User: Which surface does this 88-residue minibinder cover on its target, a phage tail assembly chaperone from Negativicutes?

Target, possibly one domain of the protein: MDVSAFLAENAKKVNKVNFVVSERFKDKHGKPVPWVLAPVPCSVDNAIKKRCTHGRDFDNLAYSVELTVASVLEPNLANAELQDSYHAYGKRQLLETMLTAGEFNALTLKALEVNGMAKPMQELIDDAKNA

Starting binder: DLVLDTPEDLYQFSLRVVEAAARRSPLAARDEERLRRQLRRFREAGKYDEAARRWREARRSGEPVDAVIFLMLFGAIGPDLLEAVAAN

Predicted structure:
Amino acid sequence: MDVSAFLAENAKKVNKVNFVVSERFKDKHGKPVPWVLAPVPCSVDNAIKKRCTHGRDFDNLAYSVELTVASVLEPNLANAELQDSYHAYGKRQLLETMLTAGEFNALTLKALEVNGMAKPMQELIDDAKNA
Amino acid sequence: DLVLDTPEDLYQFSLRVVEAAARRSPLAARDEERLRRQLRRFREAGKYDEAARRWREARRSGEPVDAVIFLMLFGAIGPDLLEAVAAN
Repeated sequence: MDVSAFLAENAKKVNKVNFVVSERFKDKHGKPVPWVLAPVPCSVDNAIKKRCTHGRDFDNLAYSVELTVASVLEPNLANAELQDSYHAYGKRQLLETMLTAGEFNALTLKALEVNGMAKPMQELIDDAKNA
Repeated sequence: DLVLDTPEDLYQFSLRVVEAAARRSPLAARDEERLRRQLRRFREAGKYDEAARRWREARRSGEPVDAVIFLMLFGAIGPDLLEAVAAN
């Protein structure tokens, strides 16, 4: 089998996505600054799943939050100056402090879309509506 | 057009989503009892009461209620359900 389409130099890179979470975050010209999201690598996704698994039970809420945190590339949620400005300790607390509930929900939905989970979930929901 | 403004309506709709997954996947069908147990635990934790309140608030404020339902369902069972369907 010819593998040329799959070689790292030939395969298209996974796209980053710009998303304005809130108009409250503006640059010096008053323009809203979009956040940058990307799909998480398989290793990151697997690590999140492992932390959310407790015996046979899975913490679906925790998974949603951890996936969202891991999907954000910009702003850098690990940045110490940023965390200090919100008096936050860690990426999750930072997001929960920075954002209103509605803004956090919008970010979560975008993170699910970027990671390819929104469409399959919506298909199941639509199936349930029509059955 | 779907009206899901009580905790019971949201719970029953969640069960229908599990049933839809079970129709699509033999692995989801085999895991259906566990998935239903997860939904019962979500109910027992008061999470459908919280979701119903958020649904009503979103409707009053003009926010998209479909997004509230989507996020509630995803938090209740989404990752479990998608894994079960994908594990064929």

Advisor: It covers a mostly helical surface, where the target's L109, L112, M117, M121, L124 and I125 form a hydrophobic patch. Beside this lie F58, N60 and Y63, with charged residues such as K49, E123, D127 and K129 around the edge. The binder meets them mainly through helices 1, 4 and 5. The structures and changes in binding described here are all computed predictions, with none measured.

User: The first trial is I77T. The binder's I77, in helix 4, only grazes target N60. What happens?

Advisor: The modelled interaction gets weaker, so the starting binder remains the best design so far. T77 also just brushes N60, while contacts shift elsewhere, including the loss of binder A20 against target D127. The slight contact at position 77 does not explain the result.

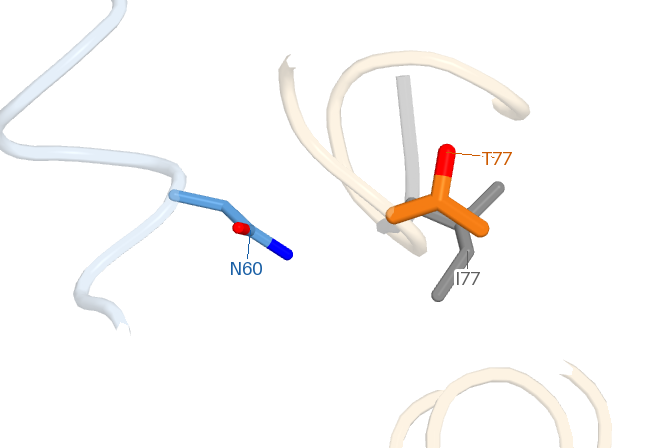
I77T beside target N60, with the old side chain in gray, the new one in orange and target residues in blue. These views use one predicted model apiece and draw its polar contacts as dashes; some don't hold up in repeat predictions, and the text doesn't count them.

User: What about R34K in helix 2, where the arginine hardly reaches target R56?

Advisor: It is predicted to be neutral and is not kept. The lysine is just as marginal, although the salt bridge from binder E83 to target K49 disappears. Keeping a long, positive side chain at the periphery probably changes little.

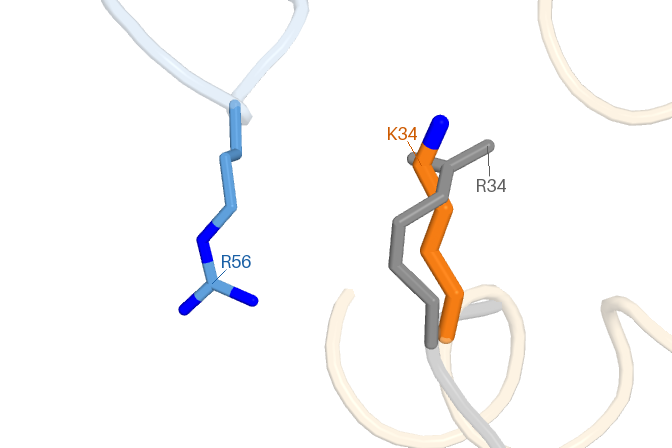
R34K and target R56.

User: Binder G75, in helix 4, makes a backbone-to-backbone hydrogen bond with target L61. How does G75L fare?

Advisor: Predicted binding is about the same, and glycine stays. The leucine rests against L61, but the backbone bond goes, as does a hydrogen bond from binder D80 to target N60. The gain and losses may cancel.

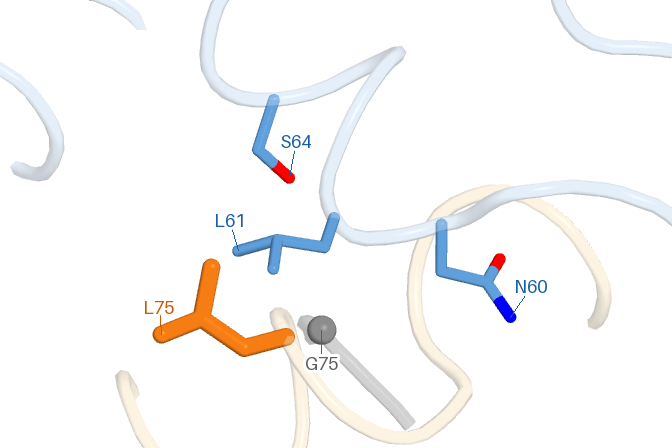
G75L with target N60, L61 and S64.

User: And A21I, at a helix 1 alanine that sits against target L124?

Advisor: The modelled interaction gets much weaker. I21 still meets L124, but binder Q38 and G75 lose their hydrogen bonds to the target backbone at F58 and L61. A bulky, branched side chain in a snug site may push the binder out of position.

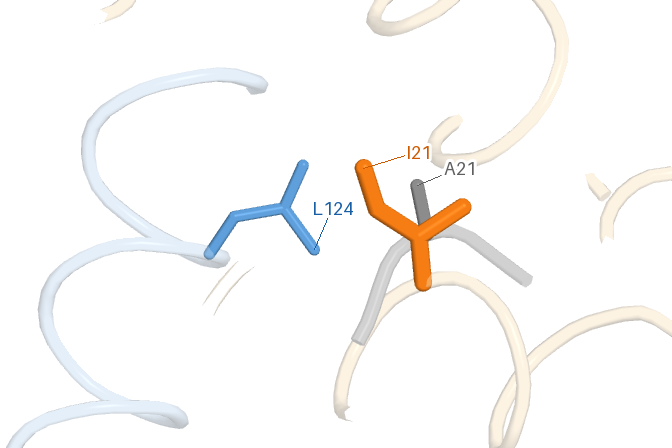
A21I next to target L124.

User: Binder L81, in helix 5, also touches target L124. What does L81Y do?

Advisor: This mutation is predicted to be deleterious. The tyrosine finds no stable target contact, and binder V17, A20 and R24 lose some of their packing. The larger, polar-tipped ring probably fits this hydrophobic spot less well than leucine.

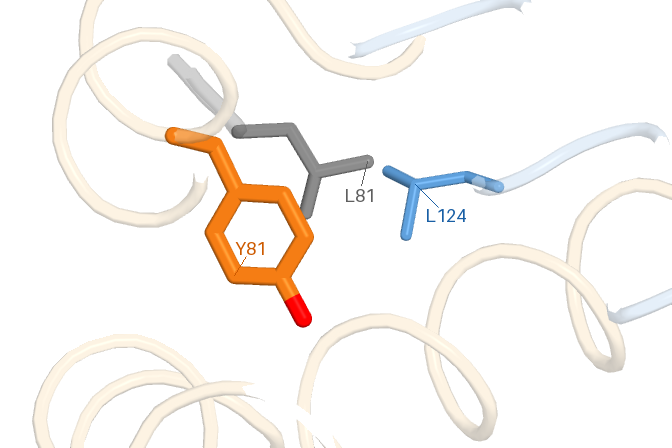
L81Y next to target L124.

User: What does I77E do to the isoleucine that skims target N60?

Advisor: It is predicted to be strongly deleterious. The variant cannot be placed reliably on the target, so its contacts are unknown. Together with I77T, this suggests that the starting binder prefers a hydrophobic residue here, perhaps to support its own fold.

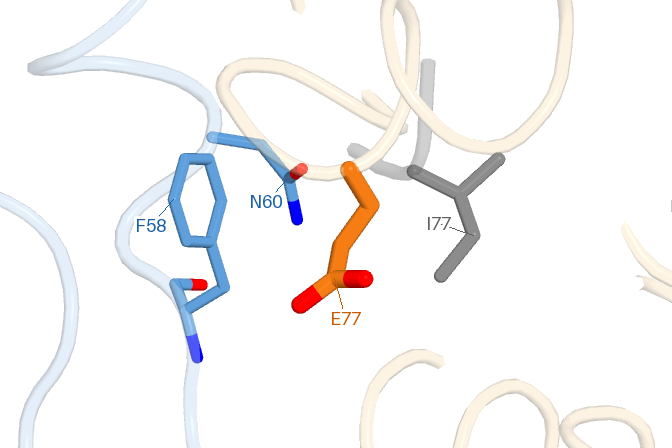
I77E laid onto the earlier design's pose, with target F58 and N60.

User: Binder L71, in helix 4, lies against target N105, T108 and L109. What follows from L71D?

Advisor: A weaker modelled interaction. The aspartate keeps no steady hold on any of them. A short, charged side chain is presumably a poor substitute for leucine against the nonpolar surface of L109 and its neighbours.

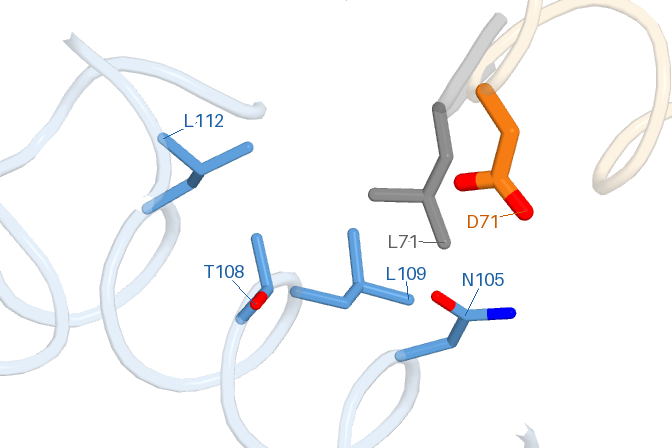
L71D with target N105, T108, L109 and L112.

User: How about F74A? This helix 4 ring contacts target Y63, S64, L112, M117 and M121.

Advisor: The modelled interaction becomes far weaker, leaving the starting binder as the best design so far. Alanine only grazes target N60, S64 and L112. Removing so much side chain likely leaves a gap in the middle of the interface.

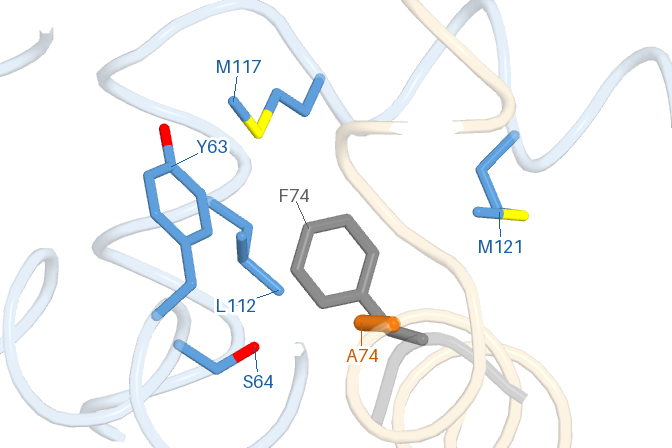
F74A among target Y63, S64, L112, M117 and M121.

User: And F70I? That ring, also in helix 4, contacts target L109, L112, A118, M121, Q122 and I125.

Advisor: It is predicted to be beneficial, and F70I is carried forward. Isoleucine keeps only L109 and M121, while binder D66 gains packing and a hydrogen bond with target Q122, despite approaching the like-charged target D126. The smaller hydrophobic residue may let helix 4 settle more comfortably, so touching more residues need not mean a better fit.

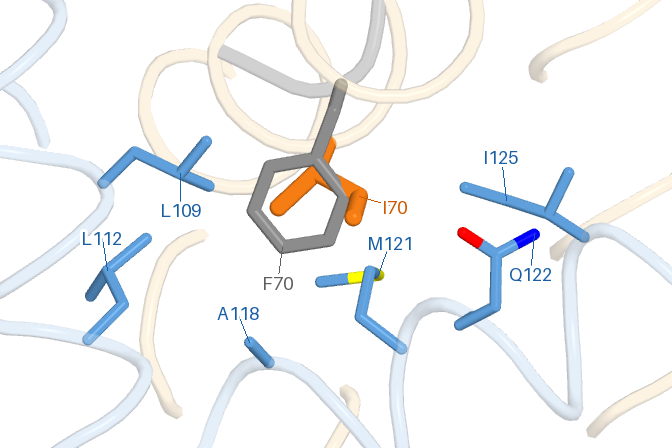
F70I among target L109, L112, A118, M121, Q122 and I125.

User: On that design, a trial pairs R54E in helix 3 with I77T. The old residues just brush target N105 and N60, respectively. What is the result?

Advisor: The modelled interaction gets stronger, and both mutations join F70I in the best design so far. E54 and T77 make the same faint contacts, which leaves the gain unexplained. I77T alone is predicted to be deleterious in the starting binder, but the background now differs and R54E is not tested alone, so neither can take the credit.

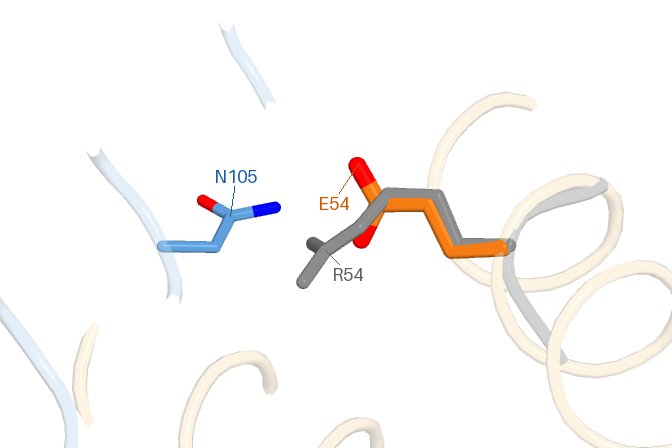
R54E near target N105.

User: Binder R16, in helix 1, leans on target A128 and hydrogen-bonds to its backbone. What about R16Y?

Advisor: The prediction is neutral, so arginine stays. Tyrosine scarcely reaches A128, but binder A20 now meets target D127 and A128, which may make up for the loss.

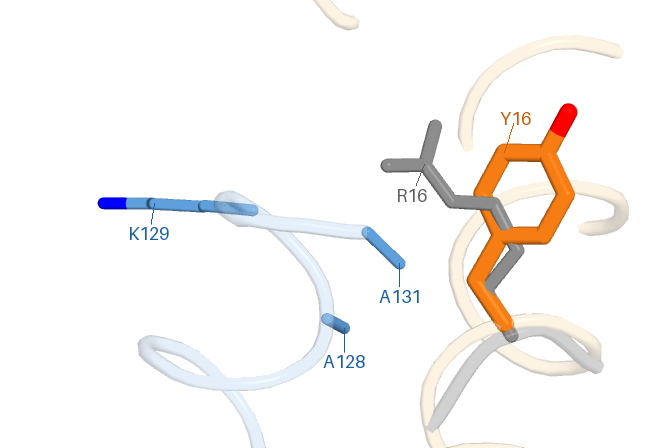
R16Y with target A128, K129 and A131.

User: Binder L73, in helix 4, now rests on target M121 and I125. How does L73A do?

Advisor: Predicted binding is much weaker, and no trustworthy bound arrangement emerges. There are no new contacts to interpret, but alanine is probably too short to cover this part of the hydrophobic patch.

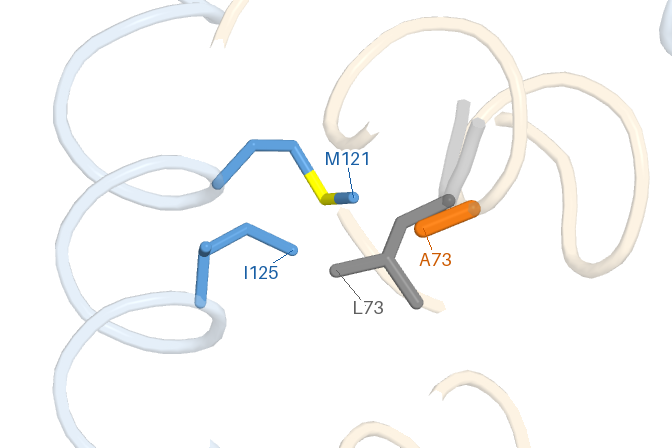
L73A with target M121 and I125.

User: What of V85W, where the helix 5 valine touches target L124?

Advisor: The modelled interaction is essentially unchanged, and valine is retained. Tryptophan also touches L124, while binder R24 loses its salt bridge to target E123. There seems to be room for bulk near the binder's end, but little to gain from it.

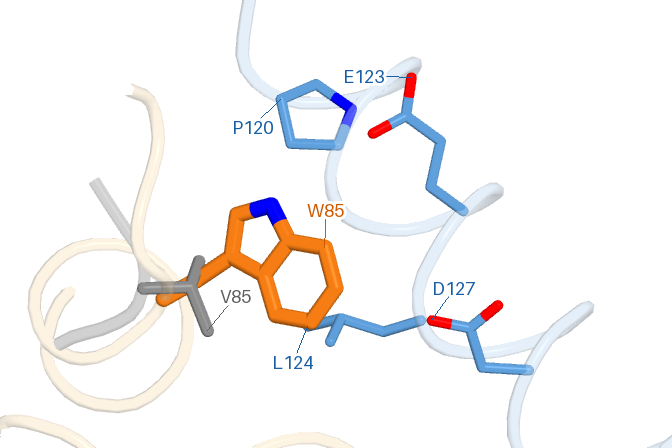
V85W with target P120, E123, L124 and D127.

User: Another trial combines L2Q and L81E. Binder L2, in a loop, grazes target K129, and L81 lies against target M121 and L124. What happens?

Advisor: The pair is predicted to be strongly deleterious. Q2 hydrogen-bonds to the backbone of K129, but E81 has no lasting target contact, and binder R16 lets go of target A128. Placing a charge by the hydrophobic patch is a plausible cause, and L81Y also suggests that leucine suits this site, though the two mutations are not separated here.

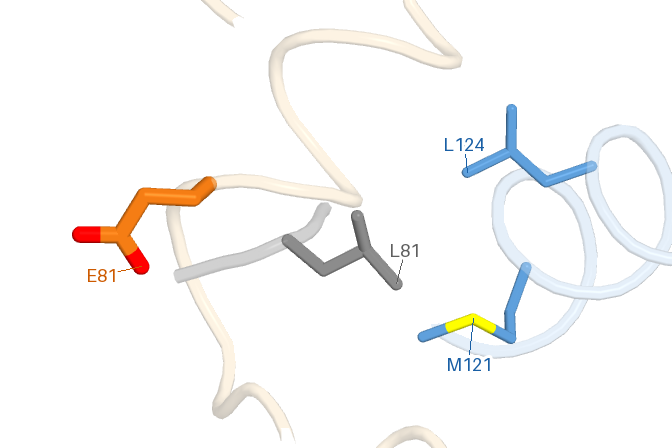
L81E with target M121 and L124.

User: And G78S, at a loop glycine in faint contact with target N60 and Y63?

Advisor: It makes no appreciable difference to predicted binding and is not kept. Serine hydrogen-bonds with N60 and packs against Y63, while the backbone of binder A76 loses its bond to N60. The new polar contacts may largely replace existing bonds to the target or to water.

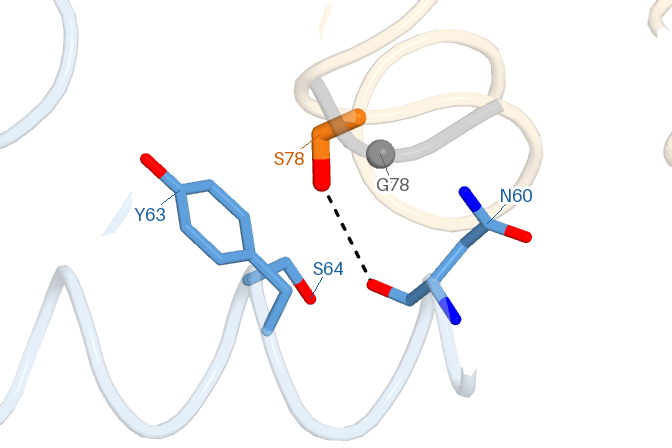
G78S with target N60, Y63 and S64.

User: What about A21N with I69M? Binder A21 contacts target L124, and I69, in helix 4, contacts target I125.

Advisor: Together they weaken the modelled interaction. Both new residues keep those partners, but binder R24 loses its salt bridges to target E123 and D127. As with A21I, a larger residue at 21 may displace helix 1, although I69M could also contribute.

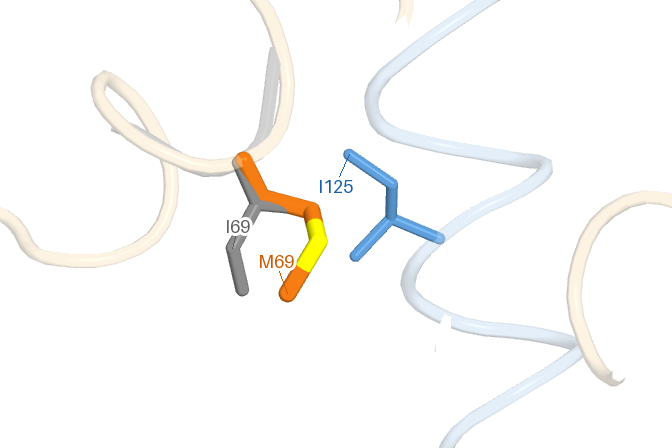
I69M beside target I125.

User: How do L71S and E83I fare together? Binder L71 meets target N105, T108 and L109, while E83, in helix 5, forms a salt bridge with target K49 near the like-charged target D45.

Advisor: The modelled interaction gets far weaker. S71 has no stable target contact, and I83 turns up against target N60, Y63, S64 and L112, suggesting a shifted pose. Lost leucine packing would agree with L71D, but either mutation could be responsible.

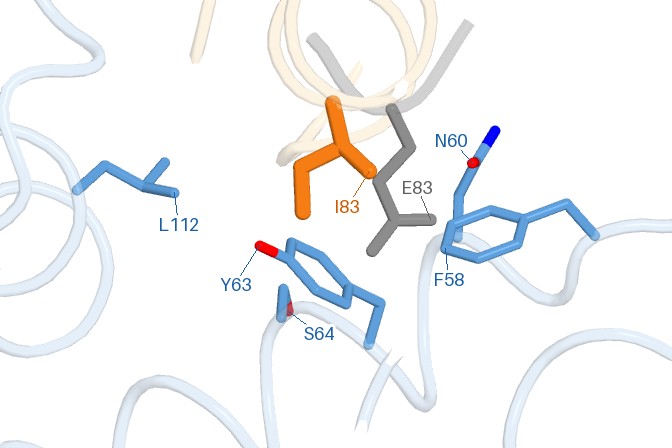
E83I with the old binder laid onto the new pose, showing target F58, N60, Y63, S64 and L112.

User: Binder F74 now contacts target Y63, S64, L67, L112 and M117. What does F74R do?

Advisor: It is predicted to be neutral, and phenylalanine stays. Arginine lies against target L112 and M121, and binder I70 gains contact with target I125. Its long carbon stem may fill space that alanine cannot, so size appears to matter more here than an aromatic ring.

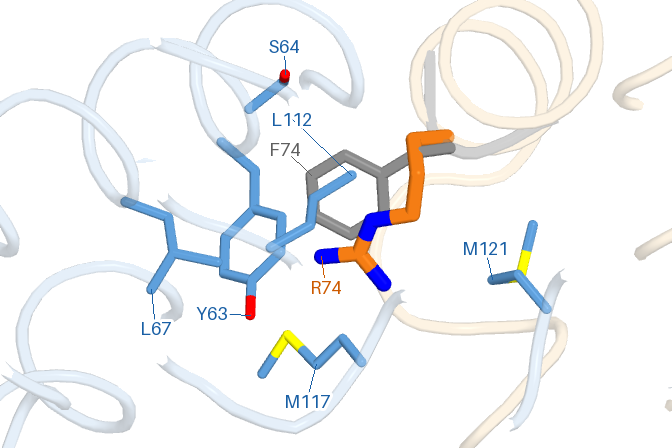
F74R among target Y63, S64, L67, L112, M117 and M121.

User: And L2Y with E83I? Binder L2 hardly reaches target K129, and E83 pairs with target K49 close to target D45.

Advisor: This combination is predicted to be deleterious. Y2 packs against K129 and hydrogen-bonds to it, whereas I83 merely brushes K49. The lost salt bridge may outweigh the new contact, but neither mutation is isolated, and the same bridge disappears with R34K at no predicted cost.

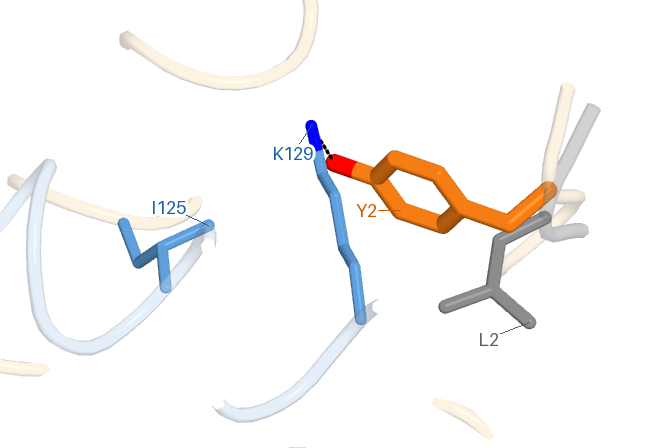
L2Y with target I125 and K129.

User: Which design is best overall?

Advisor: The one carrying R54E, F70I and I77T. Its modelled interaction is much stronger than the starting binder's, and its interface is predicted with confidence.

Its sequence: DLVLDTPEDLYQFSLRVVEAAARRSPLAARDEERLRRQLRRFREAGKYDEAAREWREARRSGEPVDAVIILMLFGATGPDLLEAVAAN

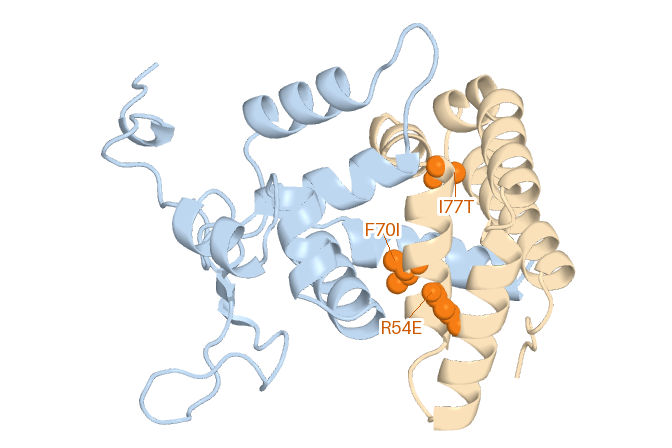
The whole final complex, with the target in pale blue, the binder in pale orange and side chains that differ from the start as orange spheres.

User: What does this target want from a binder?

Advisor: The predictions favor well-fitted hydrophobic side chains on helices 4 and 5. Binder L71 covers target N105, T108 and L109, binder L73 covers target M121 and I125, and binder L81 covers target M121 and L124. At binder position 70, isoleucine is preferred to phenylalanine. Position 74 needs a large side chain reaching target L112, with phenylalanine and arginine doing about equally well, while position 21 does best as a small alanine against target L124.

Around this core, the favored design pairs binder R24 with target E123 and D127, binder D66 with target Q122 and K129, and binder E83 with target K49, though their individual value is uncertain. Binder E54 and T77 are supported only as a pair, and the changes at 16, 34, 75, 78 and 85 bring no predicted gain.

The predictions argue against shrinking binder positions 73 or 74 to alanine, enlarging 21, putting tyrosine at 81, or placing an acidic residue at 71, 77 or, probably, 81.